# Mutations in a nanobody modelled against dihydrodipicolinate reductase

The target was dihydrodipicolinate reductase from Gemmobacter, possibly a single domain of it.

Target sequence: MRIVRHATRPALTALVALLPGAAWAEDRPALSAEAFEALTEGRIMDHFEAGGRYGAEEYLPGRRVIWQDAEGCMTGRWFEAGGLICFVYDGQEGSWCWTYHPDAEGLTARLDGDPAARPILLRPSALPLSCPQESPLS

Starting nanobody, numbered sequentially along the chain: QVQLQESGGGLVQAGGSLRLSCAASGYISSILMMGWYRQAPGKEREFVAAIFNSGSTNYADSVKGRFTISRDNAKNTVYLQMNSLKPEDTAVYYCAAVDVDDDGPYYWGQGTQVTVSS

This is the structural model for those sequences.
Amino acid sequence: MRIVRHATRPALTALVALLPGAAWAEDRPALSAEAFEALTEGRIMDHFEAGGRYGAEEYLPGRRVIWQDAEGCMTGRWFEAGGLICFVYDGQEGSWCWTYHPDAEGLTARLDGDPAARPILLRPSALPLSCPQESPLS
Amino acid sequence: QVQLQESGGGLVQAGGSLRLSCAASGYISSILMMGWYRQAPGKEREFVAAIFNSGSTNYADSVKGRFTISRDNAKNTVYLQMNSLKPEDTAVYYCAAVDVDDDGPYYWGQGTQVTVSS
Repeated sequence: MRIVRHATRPALTALVALLPGAAWAEDRPALSAEAFEALTEGRIMDHFEAGGRYGAEEYLPGRRVIWQDAEGCMTGRWFEAGGLICFVYDGQEGSWCWTYHPDAEGLTARLDGDPAARPILLRPSALPLSCPQESPLS
Repeated sequence: QVQLQESGGGLVQAGGSLRLSCAASGYISSILMMGWYRQAPGKEREFVAAIFNSGSTNYADSVKGRFTISRDNAKNTVYLQMNSLKPEDTAVYYCAAVDVDDDGPYYWGQGTQVTVSS
């Protein structure tokens, strides 16, 4: 019997087929700094974790960035170090280093280039950042 | 200023091994990363391996499983163990370092030649 299983059921078959690009069982090769720059400069990329969108980053000429999240906006820069793409932000200590991998809809980021790290998904945004009041930095 | 001194290069037959060393001196308290890049004749400099202040390591795909980077913090020295060497590994190998407080330049060593003969 087991007919109950069919109930949840055939309607989900198409949705399952639309679930995450199963063709991406493994990450594509990481982007070089030059390729990352070419893909991101002049764009805003929404950042998603398992819980949904948590921020966005605008990529400016000269490897400058503006990060926006629930706490507001920060200016910063990125640079290549040891095969990773590293970000530092004004007024903050430390750095965050990533690999970036093309996927079907944008980029997958891995902290420290660890293939087991929780994926962060970057997706193009058509909307400008919503930074509260122009800061002295702008 | 950070100064980097490489050693350990040379001529080796395919399938052989070499160990490169890079000692750092000068103002080193905020180094984010030390690592190795290489440049073959007529090619652009390419990443080989890196070790970060966190202890995390990263390798180019072409050397994974053959090369191992390690660090001796007491000596501010990184090592590159290169096993199963191939003729395509022939290059000048450069030690590199990046400061965590500076989004600016790499510090580079002078380079050491590695030649792998068939």

All structures and binding outcomes described here are computer predictions, and none was measured.

1. The CDR2 mutation N58L underperformed the starting design, the initial reference, by a wide margin in silico. The nanobody's Asn58 had formed a hydrogen bond to the backbone of target Gly82, whereas the variant could not be placed reliably on the target. Leucine is similar in size but has no polar group, so losing that bond was a plausible cause.

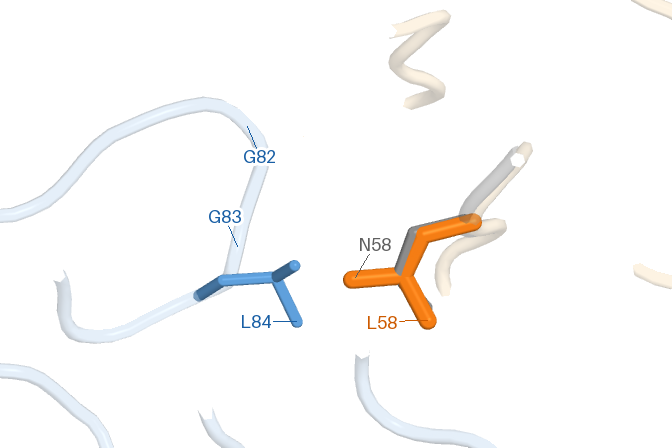
N58L overlaid on the reference's pose near target Gly82, Gly83 and Leu84, with the old side chain gray, the new one orange and target residues blue. The close-ups each come from a single predicted structure, whose polar contacts are dashed; only those that persist from model to model count as bonds in the text.

2. With F52L, also in CDR2, the nanobody underperformed the reference. Phe52 had rested against target Ala81, Gly82 and Leu84, and with leucine the binding mode became uncertain. Leucine is also hydrophobic, but it probably could not cover this patch as a flat aromatic ring did.

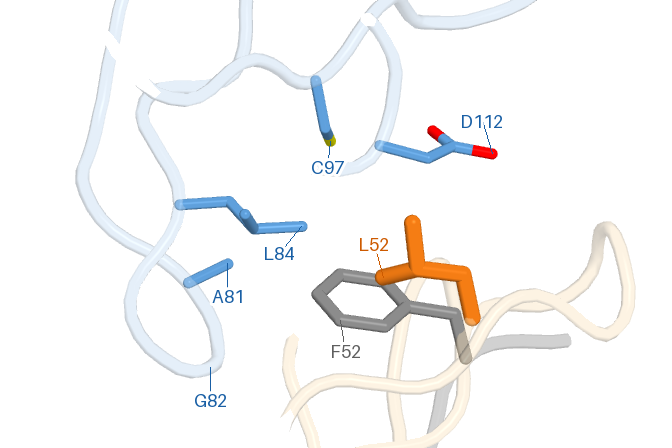
F52L beside target Ala81, Gly82 and Leu84.

3. M33Y, in CDR1, greatly underperformed in silico. Met33 had lain against target Ala81 and Gly82, and no dependable complex was predicted with tyrosine. A flexible methionine can adapt to a close-fitting surface, where a rigid ring may have been too bulky.

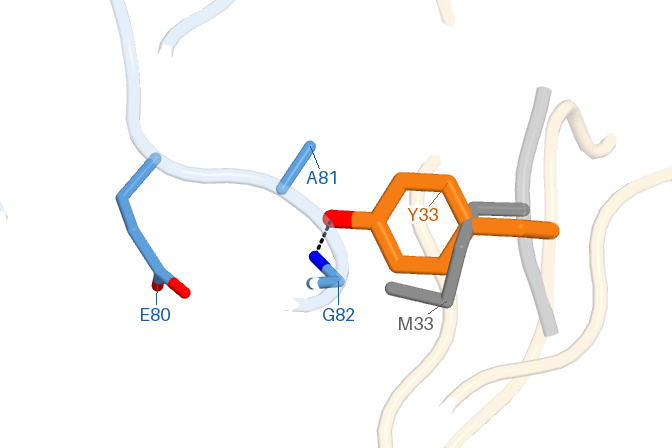
M33Y beside target Glu80, Ala81 and Gly82.

4. The variant carrying F52E underperformed severely. The contacts of Phe52 with target Ala81, Gly82 and Leu84 gave way to an unresolved binding mode. Glutamate removed the ring and brought a charge to a largely nonpolar patch, where shedding its bound water would likely be costly.

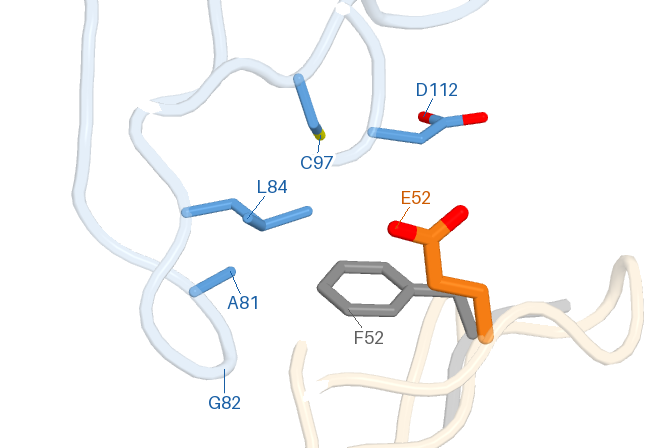
F52E overlaid on the reference's pose near target Ala81, Gly82 and Leu84.

5. S56A and N58W in CDR2, combined with D103E in CDR3, heavily underperformed the reference. Ser56 had only grazed target Asp112, Asn58 had bonded to the Gly82 backbone, and Asp103 had leaned against target Arg77 in a salt bridge. The variant had no trustworthy placement. Replacing a small amide with bulky tryptophan may have disturbed the Gly82 contact, but the three effects could not be separated.

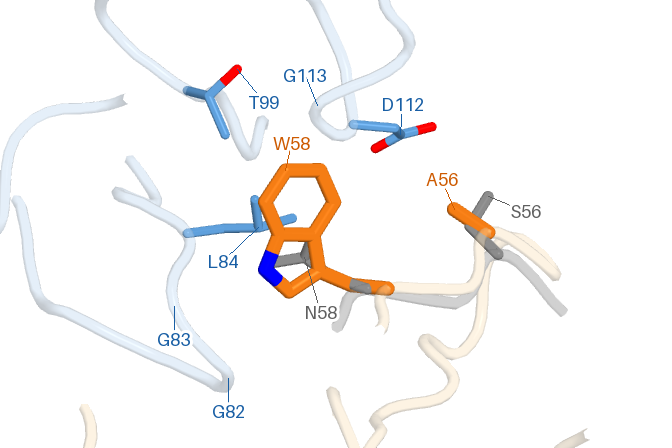
N58W and S56A near target Gly82, Leu84 and Asp112.

6. Together, L32F and M33V in CDR1 and N58P in CDR2 underperformed by a large margin in silico. Leu32 had touched target Phe79, Met33 had covered Ala81 and Gly82, and Asn58 had bonded to Gly82. How the variant would sit remained unclear. Proline cannot donate a hydrogen bond and constrains the backbone, although the larger residue at 32 or the shorter one at 33 could also have been responsible.

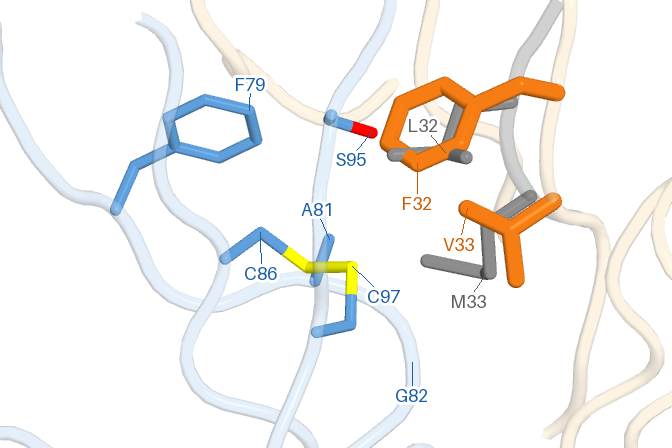
L32F and M33V near target Phe79, Ala81 and Gly82.

7. D103T performed about level with the reference and was not kept. The salt bridge and packing between the nanobody's Asp103 and target Arg77 dwindled to a glancing touch from threonine. The charge pair therefore appeared to add little, as is common when water competes for both partners.

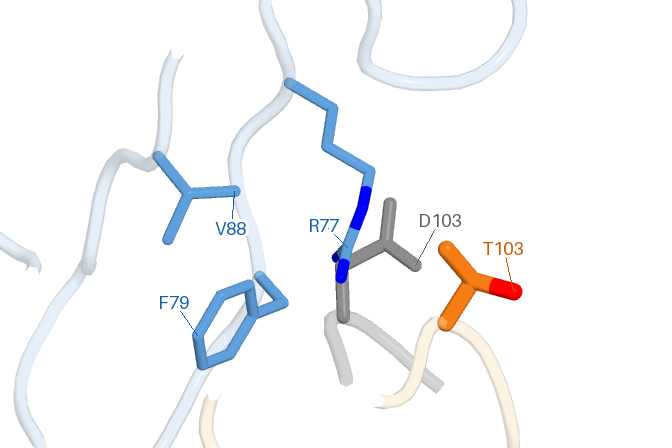
D103T near target Arg77, Phe79 and Val88.

8. F52Y outperformed the starting design in silico and became the reference. Like phenylalanine, Tyr52 packed against target Ala81 and Leu84, but it also formed hydrogen bonds to the backbone of Ala81 and Gly82. Elsewhere, the nanobody's Leu32 gained contact with target Cys97, while its Met33 and Ala50 lost their packing against Gly82. Tyrosine probably helped by keeping the ring that leucine and glutamate lacked while adding a hydroxyl able to pair with the target's main chain.

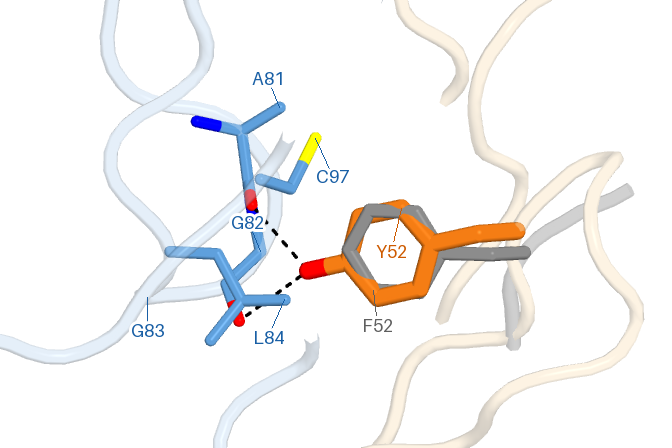
F52Y beside target Ala81, Gly82 and Leu84.

9. S56K greatly underperformed the new reference. In that reference, Ser56 both touched target Asp112 and formed a hydrogen bond with it. Lys56 kept the touch but lost the bond, and no salt bridge replaced it. A short hydroxyl side chain seemed to suit the spacing better than a long, flexible one, despite the attraction of opposite charges.

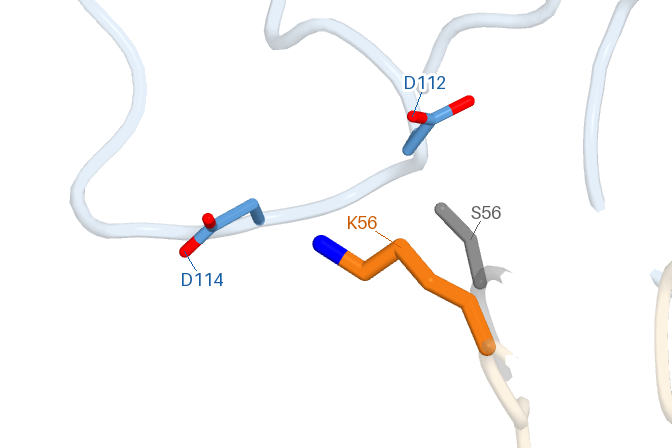
S56K near target Asp112 and Asp114.

10. Y52W underperformed sharply in silico. Tyr52 had combined packing on target Ala81 and Leu84 with bonds to the backbone of Ala81 and Gly82, while the tryptophan variant yielded no convincing complex. Aromatic character alone appeared insufficient, perhaps because the larger indole neither fitted the space nor offered a donor where the hydroxyl had been.

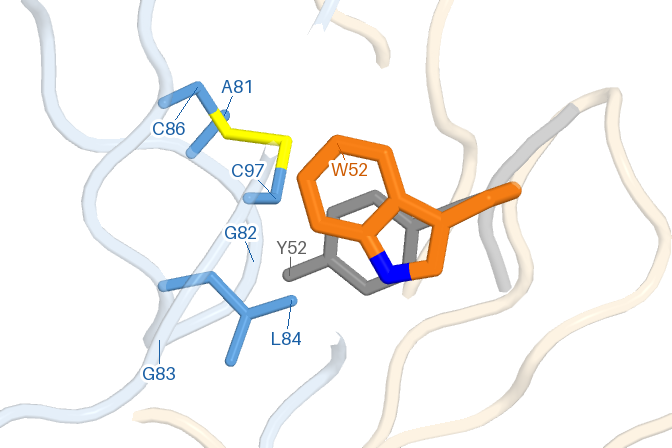
Y52W beside target Ala81, Gly82 and Leu84.

11. S30G and L32V in CDR1, with D99S in CDR3, outperformed the reference, and all three were carried forward. Nanobody positions 30 and 99 had no persistent target contact before or after. Leu32 had reached target Phe79, Cys86 and Cys97, whereas the smaller Val32 retained only Phe79. These contacts did not explain the gain. A change in loop shape or the removal of a negative charge may have contributed, but no single mutation could be credited.

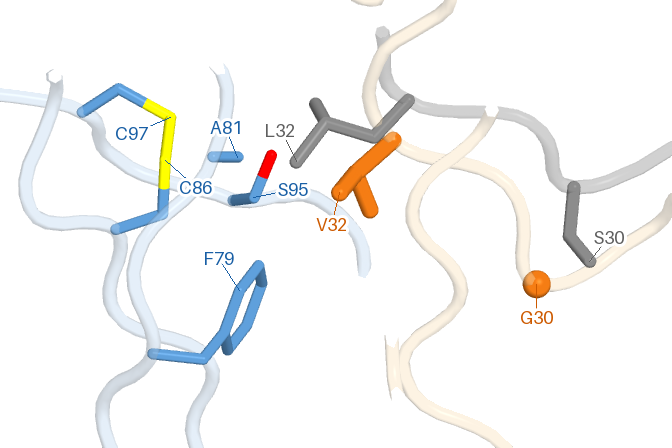
L32V and S30G near target Phe79, Cys86 and Cys97.

12. Three CDR2 mutations, S54E, S56F and N58S, together underperformed the updated reference by far. Ser54 had brushed target Asp112, Ser56 had bonded to it, and Asn58 had bonded to the Gly82 backbone. No reliable arrangement emerged for the variant. Glutamate could have repelled Asp112, phenylalanine lacked the hydroxyl, and serine may have been too short to reach Gly82, so any of them could have mattered.

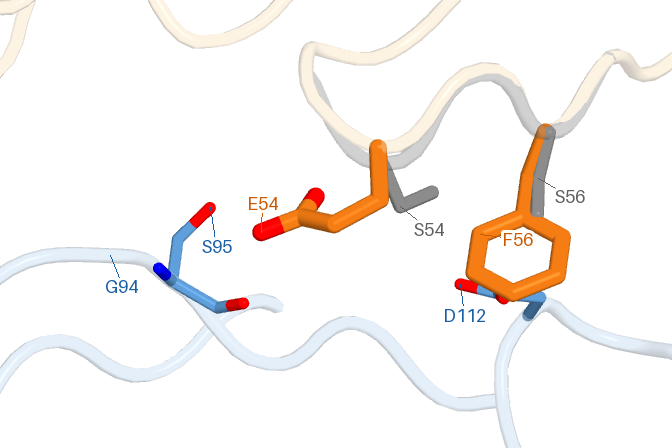
S56F and S54E overlaid on the reference's pose near target Gly94, Ser95 and Asp112.

13. On its own, S54D greatly underperformed in silico. Ser54 had made only marginal contact with target Asp112, yet with aspartate the nanobody's placement became doubtful. Repulsion between neighboring carboxylates was a likely explanation, consistent with the preceding variant that included glutamate here. Even a residue that contributes little contact can restrict the choice of charge.

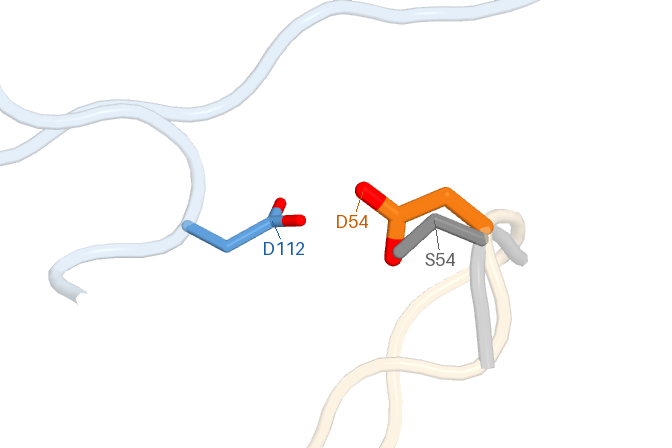
S54D overlaid on the reference's pose near target Asp112.

14. N58D also underperformed by a wide margin. Asn58 had bonded to the backbone of target Gly82, and the aspartate variant had no well-defined binding mode. The two side chains have nearly the same shape, but aspartate is negative and cannot donate a hydrogen bond. This suggested that the position needed a donor, presumably for the Gly82 carbonyl.

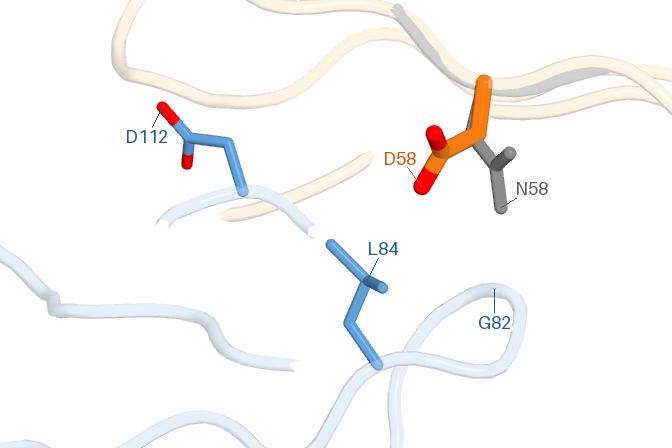
N58D overlaid on the reference's pose near target Gly82, Leu84 and Asp112.

15. N58R outperformed the reference in silico and was retained. Arg58 preserved the hydrogen bond that asparagine had made to the backbone of target Gly82 and added packing against Leu84. Its guanidinium group supplies donors, and its long, flexible stem offers nonpolar surface. Leucine, aspartate and proline lacked such a donor, while those of serine and tryptophan may have been poorly placed.

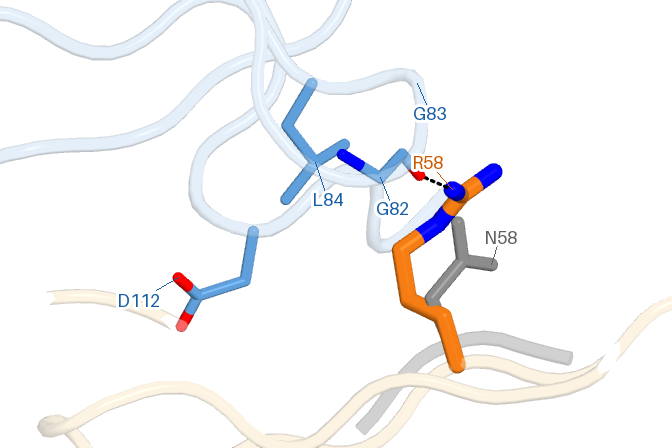
N58R beside target Gly82, Gly83 and Leu84.

This last variant was the best overall. It carried S30G, L32V, F52Y, N58R and D99S, far outperformed the starting design in silico, and had a confidently predicted interface.

Final nanobody: QVQLQESGGGLVQAGGSLRLSCAASGYISGIVMMGWYRQAPGKEREFVAAIYNSGSTRYADSVKGRFTISRDNAKNTVYLQMNSLKPEDTAVYYCAAVSVDDDGPYYWGQGTQVTVSS

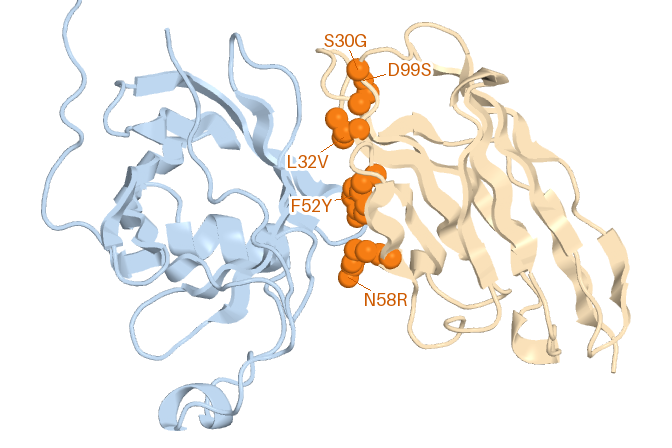
The whole final complex, with the target pale blue, the nanobody pale orange and side chains that differ from the start as orange spheres.

The predictions favored a binder that gripped the target's strand from Phe79 to Ala81, the following loop at Gly82, and Leu84. In the nanobody's CDR2, this called for a hydroxyl-bearing ring at 52, which in the final model also reached target Cys97, and a long hydrogen-bond donor at 58. Serine at 56 supplied a short polar partner for target Asp112.

Hydrophobic nanobody residues completed the modelled interface: Val32, Val98 and Val100 against target Phe79, Met33 and Val98 against Ala81, and framework Phe47 against Gly82. Val100 also met target Val88 and made a backbone hydrogen bond with Arg77, while Tyr106 bonded to Glu80 and the Gly82 backbone. Of these, Phe47, Val98, Val100 and Tyr106 were never varied, so their importance was inferred from contacts alone.

The predictions disfavored acidic residues at nanobody positions 52, 54 and 58, leucine at 52 or 58, tryptophan at 52, tyrosine at 33 and lysine at 56. The salt bridge to target Arg77 appeared dispensable, whereas hydrogen bonding to the backbone around Gly82, backed by close packing, was the feature most worth preserving.